The target was a DNA-entry nuclease from an unclassified Paenibacillus. Its binding site combined a helical surface, bearing hydrophobic side chains and lysines, with neighbouring loops and the C-terminal tail.

Target sequence: MPAVEEAPIEYDKWGRMKYHPDYHFNHKKPYSLKECAYIVQNYRRGDVKNLAFLVGRTEHCLRSKVDYFRKTGKFDQLMKMDIGDWEPIEYEIS

Starting design, an 86-residue minibinder: SPRIMTLMEVQLALEIFEGEDLEDMDENQAKQHLRMARNLKAEVEQNPSTYQPYVAELLKRLNKLIKKIKKAIKKKRREAAARQNQ

Predicted structure:
Amino acid sequence: MPAVEEAPIEYDKWGRMKYHPDYHFNHKKPYSLKECAYIVQNYRRGDVKNLAFLVGRTEHCLRSKVDYFRKTGKFDQLMKMDIGDWEPIEYEIS
Amino acid sequence: SPRIMTLMEVQLALEIFEGEDLEDMDENQAKQHLRMARNLKAEVEQNPSTYQPYVAELLKRLNKLIKKIKKAIKKKRREAAARQNQ
Repeated sequence: MPAVEEAPIEYDKWGRMKYHPDYHFNHKKPYSLKECAYIVQNYRRGDVKNLAFLVGRTEHCLRSKVDYFRKTGKFDQLMKMDIGDWEPIEYEIS
Repeated sequence: SPRIMTLMEVQLALEIFEGEDLEDMDENQAKQHLRMARNLKAEVEQNPSTYQPYVAELLKRLNKLIKKIKKAIKKKRREAAARQNQ
């Protein structure tokens, strides 16, 4: 049977997983409003790793996105947003 | 979802969409962004009483965003075609 080649798992100098297609299923896909609120509401500076896997994005991208929200004044609005039972999903590519 | 978005939610979503880095997206990711922008536009169009007096302003911004995303998609298609013809 032909072997399926899998991408190697690579880490940066802080031990954060670099982009890997098997884990980061939403990499570079646009963010929905509810996902942005979910990210902000579940963001923990000491443990972004679990959140990254839940939303399918790298830790680097999440840290950068949250910094953007803080710098542009969106963090508090997103923190207070009612997102009900929304859970992370893989976005479809149309 | 059947719930109508609030004015604040529409404004926040639009600001987030306007801030996305189109240059960093590939063609398929930009097409997804276009669908999200069109869905937000439809929300405003289908519920105008919720968003007055801001409907005209919101639609103007959404139309501008949609045009920008369409232009980015066309550029990415040209760039992909050029690479295939090397």

All structures and changes in binding described here came from computation, not experiment. Each variant was made by substituting binder residues in the baseline, the best design up to that point.

## Variant 1: Arg35Met

Arg35, in the binder's second helix, lay at the edge of the interface and grazed target Glu92 and Ser94. Arg35Met was predicted to weaken binding. Methionine kept only a faint contact with Ser94, and may have suited this polar, acidic tail less well.

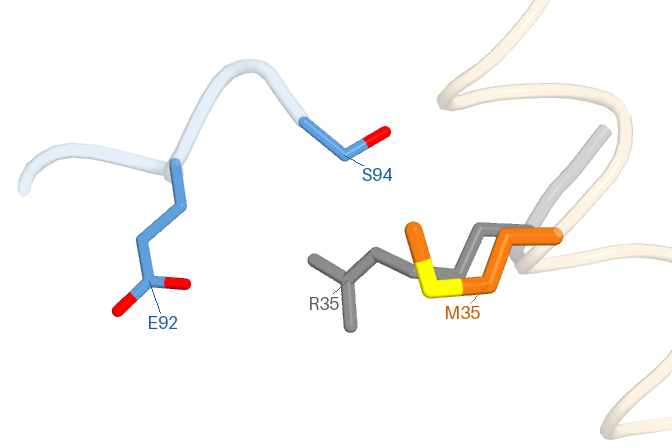
Arg35Met, with the old side chain in gray, the new one in orange, and target Glu92 and Ser94 in blue. Dashes in these pictures mark polar contacts in a single prediction; the discussion ignores those that don't recur across predictions.

## Variant 2: Leu12Tyr

Leu12Tyr altered a first-helix leucine nestled against target Leu33, Lys74 and Leu78. The modelled interaction became much weaker, and no reliable binding arrangement emerged. The larger, polar-tipped ring probably fitted poorly into this largely hydrophobic patch.

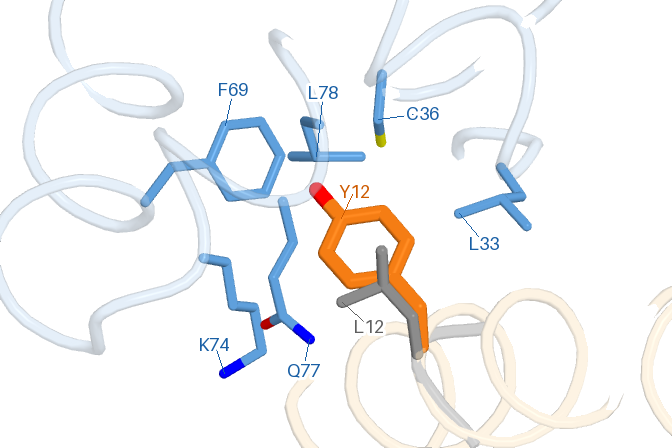
Leu12Tyr laid onto the earlier design's pose, among target residues including Leu33, Lys74 and Leu78.

## Variant 3: Ala13His + Gln29Glu

Ala13, in the first helix, rested on target Leu33. Gln29, in the second, lay against target Lys28 and Lys29 and hydrogen-bonded to the His27 backbone. Ala13His + Gln29Glu was far inferior by the score, and the binder could not be placed with confidence. Crowding by histidine or loss of the glutamine's hydrogen-bond donor could each have been responsible.

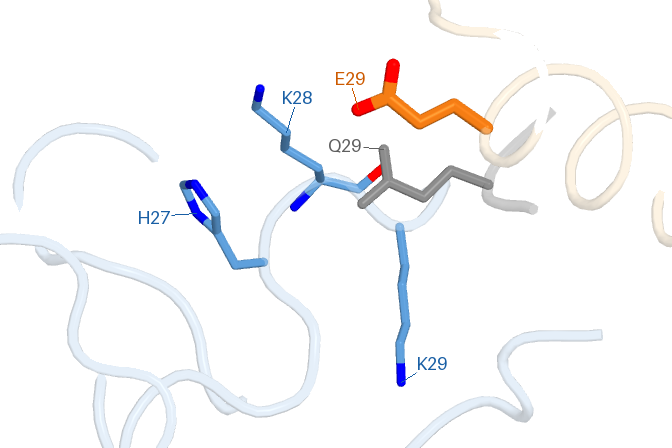
Gln29Glu beside target His27, Lys28 and Lys29.

## Variant 4: Asp24Ser + Met36Ala

Asp24, in the loop joining the first two helices, formed a salt bridge with target Lys28, while second-helix Met36 covered target Pro30 and Ser32. Asp24Ser + Met36Ala was predicted to weaken binding greatly, leaving the complex poorly defined. A charge pair and a hydrophobic contact were presumably lost together, so their contributions could not be separated.

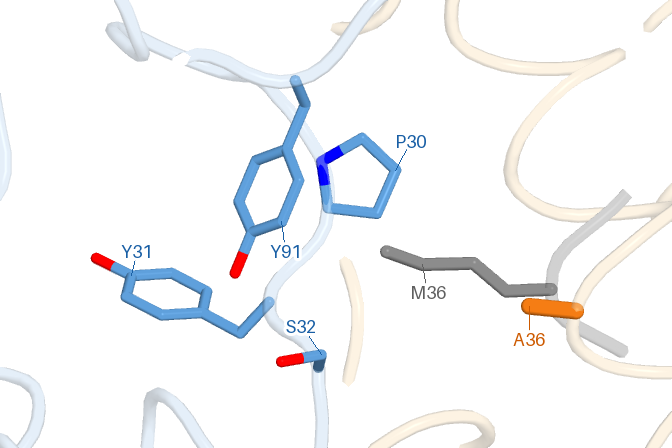
Met36Ala with target Pro30, Tyr31, Ser32 and Tyr91.

## Variant 5: Asn28Leu + Arg35Asn

Both substitutions lay in the second helix, facing the target's tail, where Asn28 contacted Ile93 and Arg35 brushed Glu92 and Ser94. The modelled interaction got weaker. Leu28 still met Ile93 and Asn35 only skimmed Ser94, while binder Glu9 lost its packing against target Leu33. Neither substitution could be blamed individually.

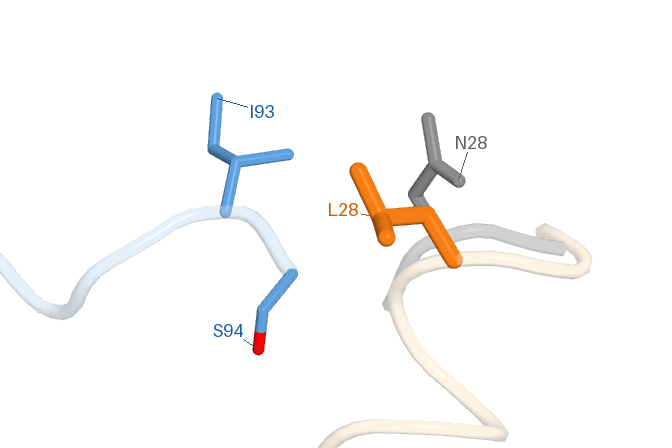
Asn28Leu near target Ile93 and Ser94.

## Variant 6: Glu9Phe

Glu9Phe replaced a first-helix glutamate that lay across target Leu33 and Met81. It was far inferior by the score and gave no dependable pose. Although those neighbours were hydrophobic, the rigid ring may have been too bulky, or the charge may have mattered.

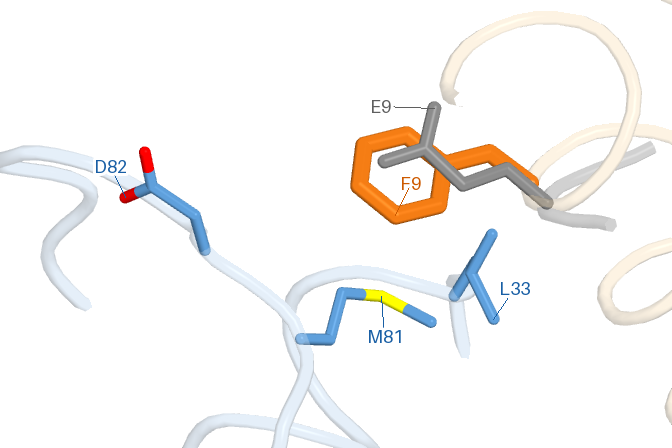
Glu9Phe with target Leu33, Met81 and Asp82.

## Variant 7: Glu20Tyr

Glu20, in the binder's connecting loop, formed a salt bridge with target Lys65. Glu20Tyr sharply weakened the modelled interaction and left the binder's position uncertain. A neutral aromatic side chain could not preserve the charge pair, which likely contributed.

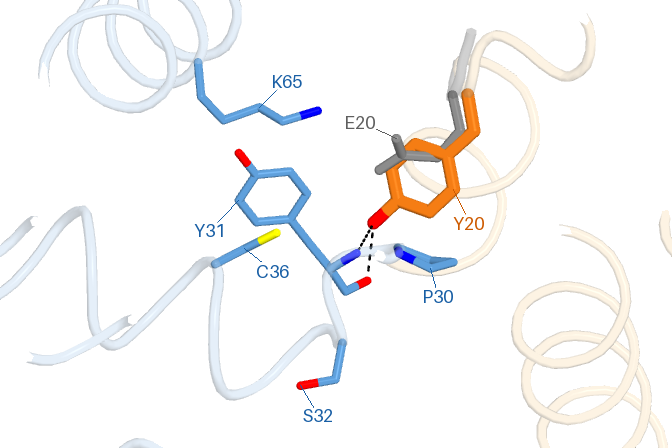
Glu20Tyr among target residues including Pro30, Tyr31 and Lys65.

## Variant 8: Glu9Val

Glu9Val put a small, branched side chain where glutamate had met target Leu33 and Met81. Predicted binding fell steeply, with no trustworthy arrangement of the complex. Since large and small hydrophobic replacements both fared badly, the position seemed to need glutamate's flexible reach, its charge, or both.

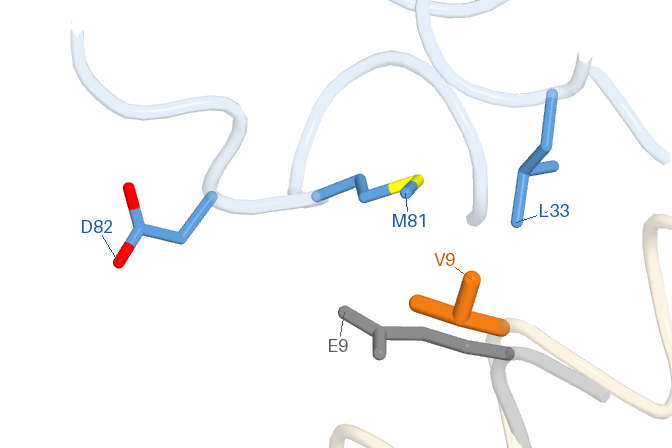
Glu9Val laid onto the earlier design's pose, with target Leu33, Met81 and Asp82.

## Variant 9: Gly19Asp

Gly19, at the end of the first helix, scarcely reached target Tyr68. Gly19Asp was predicted to strengthen binding greatly and replaced the starting design as the baseline. Aspartate both leaned against Tyr68 and hydrogen-bonded to it, and binder Arg3 gained a hydrogen bond to the backbone of target Asp82. The gain probably came from giving the tyrosine a polar partner where there had been no side chain.

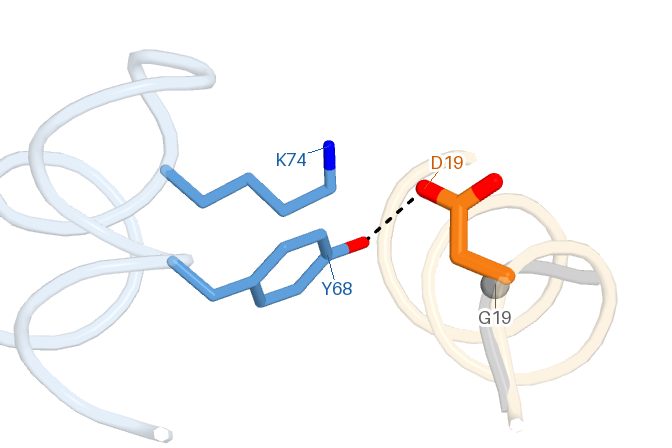
Gly19Asp beside target Tyr68 and Lys74.

## Variant 10: Glu9Asp + Gln32Glu

Glu9Asp shortened the side chain lying on target Leu33 and Met81, and Gln32Glu added charge to a second-helix residue touching target Pro30 and Tyr91. The pair was inferior by the score. Asp9 made only glancing contacts, and Glu32 lost Tyr91. Binder Arg3 also lost its hydrogen bond, although the Met8 backbone gained one to target Gln77. Reduced packing at either substituted position could have explained the decline.

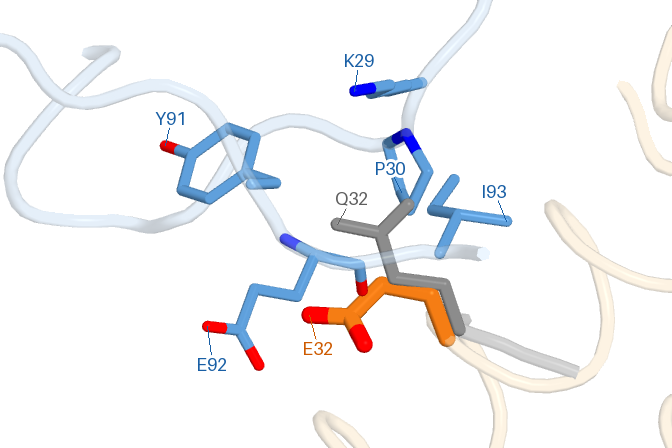
Gln32Glu among target residues including Pro30, Tyr91 and Glu92.

## Variant 11: Arg35Met

In the baseline carrying Asp19, Arg35 lightly touched target Glu92, Ile93 and Ser94. Arg35Met again weakened the modelled interaction. Methionine held no consistent contact with the target, supporting the inference that a nonpolar side chain suited this edge poorly.

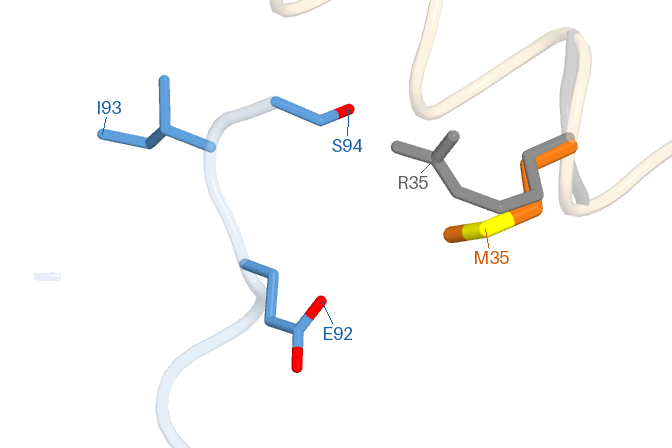
Arg35Met with target Glu92, Ile93 and Ser94.

## Variant 12: Met36Ile

Met36Ile changed a residue that now spanned target Pro30, Tyr31, Ser32 and Tyr91. The variant was far inferior by the score. Isoleucine retained only Pro30, suggesting that a shorter, branched side chain could not follow this surface as methionine did. Elsewhere, binder Arg3 and Ile16 lost their respective contacts with target Asp82 and Cys36, while Gln29 gained a hydrogen bond to the target's Lys28 backbone.

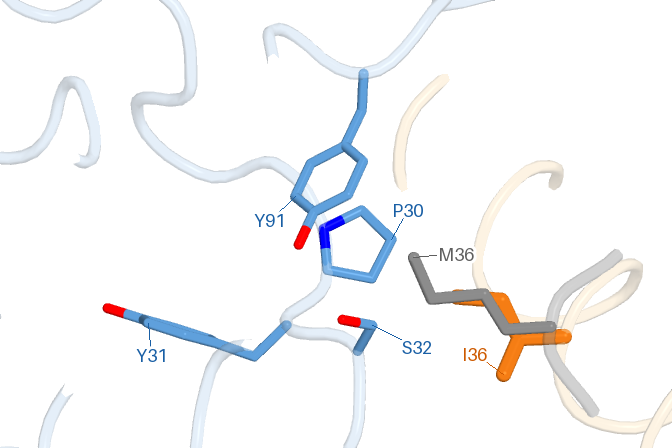
Met36Ile with target Pro30, Tyr31, Ser32 and Tyr91.

## Variant 13: Glu15Trp

Glu15, in the first helix, lay along target Lys74 and formed a salt bridge with it. Glu15Trp was predicted to weaken binding. Tryptophan spread over target Tyr68, Phe69, Thr72 and Lys74, and other contacts shifted, with binder Ile16 exchanging target Phe69 for Leu33. The broader packing apparently did not compensate for the lost salt bridge and the rearrangement.

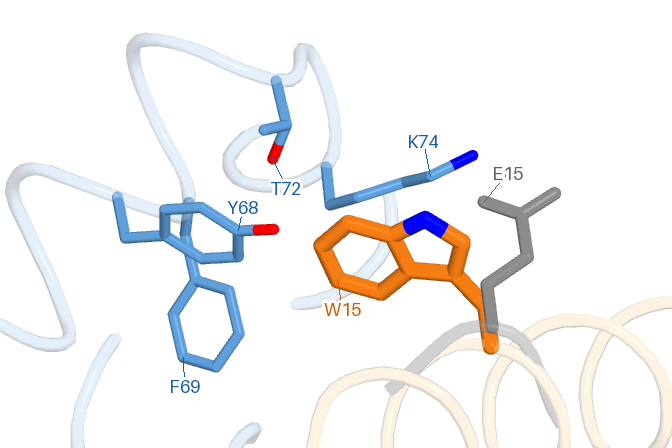
Glu15Trp with target Tyr68, Phe69, Thr72 and Lys74.

## Variant 14: Ala56Pro

Ala56Pro affected a third-helix residue with no persistent target contact. Predicted binding was essentially unchanged, and the baseline was kept. Proline likewise stayed clear of the target, which probably explained the result despite its tendency to disrupt helices.

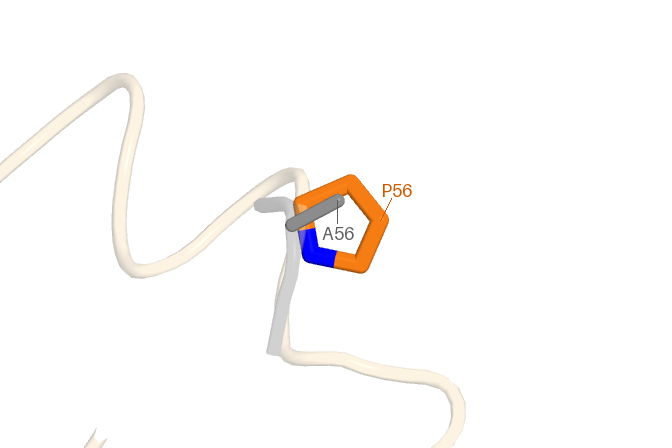
Ala56Pro, with no target residue near enough to be drawn.

## Variant 15: His33Leu

Binder His33, in the second helix, sat against target Pro30. With His33Leu the modelled interaction got stronger, and the substitution was carried forward. Leucine kept that contact, while binder Glu20 gained packing against Pro30 and a hydrogen bond to the backbone of target Tyr31. An aliphatic side chain may have matched the nonpolar proline ring better and let the binder's loop settle closer.

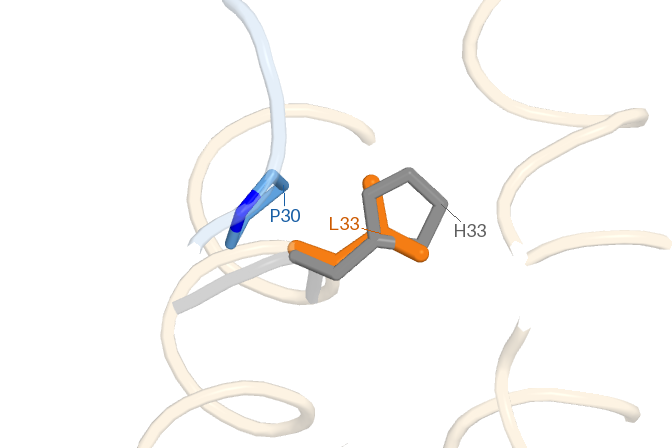
His33Leu beside target Pro30.

## Variant 16: Met8Glu + Gln32Ile

First-helix Met8 touched target Gln77, and Gln32 contacted target Pro30 and Tyr91. Met8Glu + Gln32Ile was superior by the score and became the baseline. Glu8 hydrogen-bonded through its backbone to Gln77, and Ile32 added target Lys29 and Glu92 to the earlier contacts. Binder Met36 picked up target Tyr31 and Tyr91, although Ile16 lost target Phe69. Fuller packing between the target's loop and tail was a plausible cause, but neither substitution was tested alone.

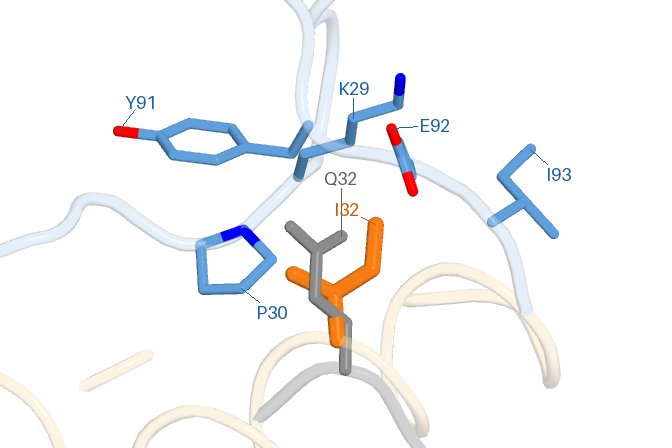
Gln32Ile among target residues including Lys29, Pro30, Tyr91 and Glu92.

## Variant 17: Leu12Gln

Leu12Gln introduced an amide where leucine was surrounded by target Leu33, Lys74, Gln77 and Leu78. It was predicted to weaken binding severely. Glutamine made no stable contact with the target. Together with Leu12Tyr, this suggested that the patch required both leucine's size and its hydrophobicity.

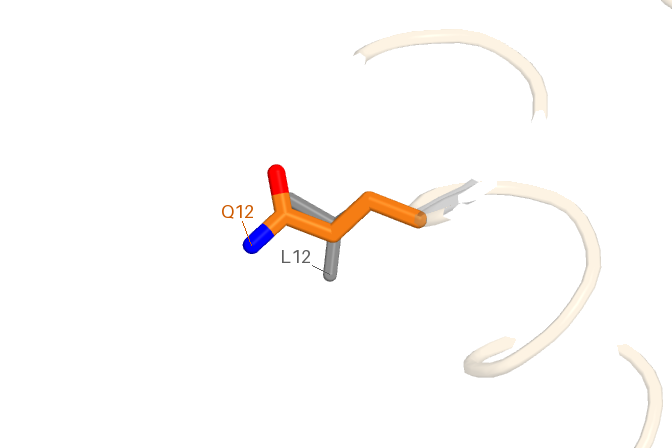
Leu12Gln, with the old binder laid onto the new pose and no target residue near enough to be drawn.

## Variant 18: Arg35Thr

In this baseline, Arg35 hydrogen-bonded to the backbone of target Glu92. Arg35Thr left the modelled interaction about the same and was not retained. Threonine only brushed target Ser94, but binder Ile32 gained a contact with target Ile93, perhaps offsetting the lost bond. Arginine thus appeared replaceable by a small polar residue in this setting.

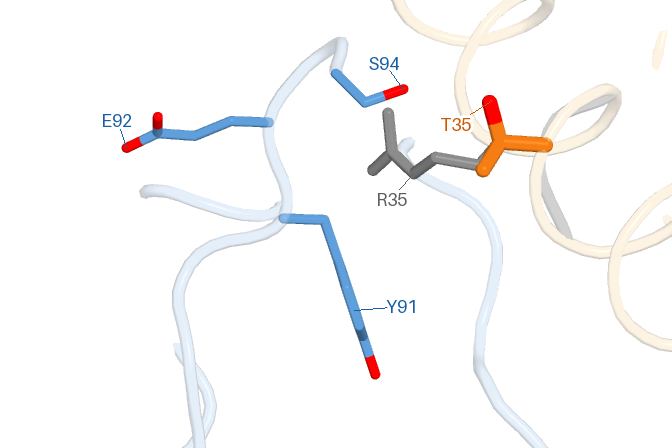
Arg35Thr with target Tyr91, Glu92 and Ser94.

## The resulting design and the target's preferences

The best design carried Met8Glu + Gly19Asp + Gln32Ile + His33Leu. It was far superior to the starting design by the score, and its interface was predicted with confidence.

Final sequence: SPRIMTLEEVQLALEIFEDEDLEDMDENQAKILLRMARNLKAEVEQNPSTYQPYVAELLKRLNKLIKKIKKAIKKKRREAAARQNQ

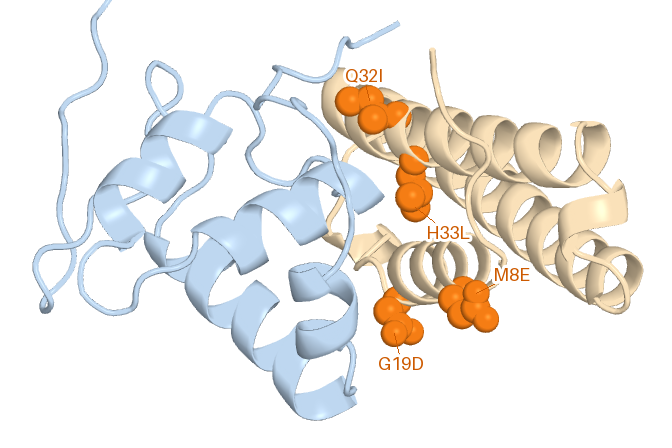
The whole final complex, with the target in pale blue, the binder in pale orange, and side chains differing from the start as orange spheres.

On the binder's first helix, the predictions favored leucine at position 12 against the target's Leu33 and Leu78 patch, flanked by glutamates at 9 and 15. They also favored aspartate at 19 for target Tyr68, which gave the largest gain, and glutamate at loop position 20 for target Lys65. On the second helix, they favored hydrophobic side chains around target Pro30: leucine at 33, a long, flexible methionine at 36, and isoleucine at 32, the last supported only in combination with Glu8. Binder Ala13, Asp24 and Gln29 appeared worth keeping, although they were changed only in paired substitutions.

The predictions argued against bulky or polar replacements at position 12, hydrophobic residues at 9, a shorter side chain at 36 and methionine at 35. They also disfavored trading the salt bridges at 15 and 20 for aromatic rings, even where the ring touched more of the target.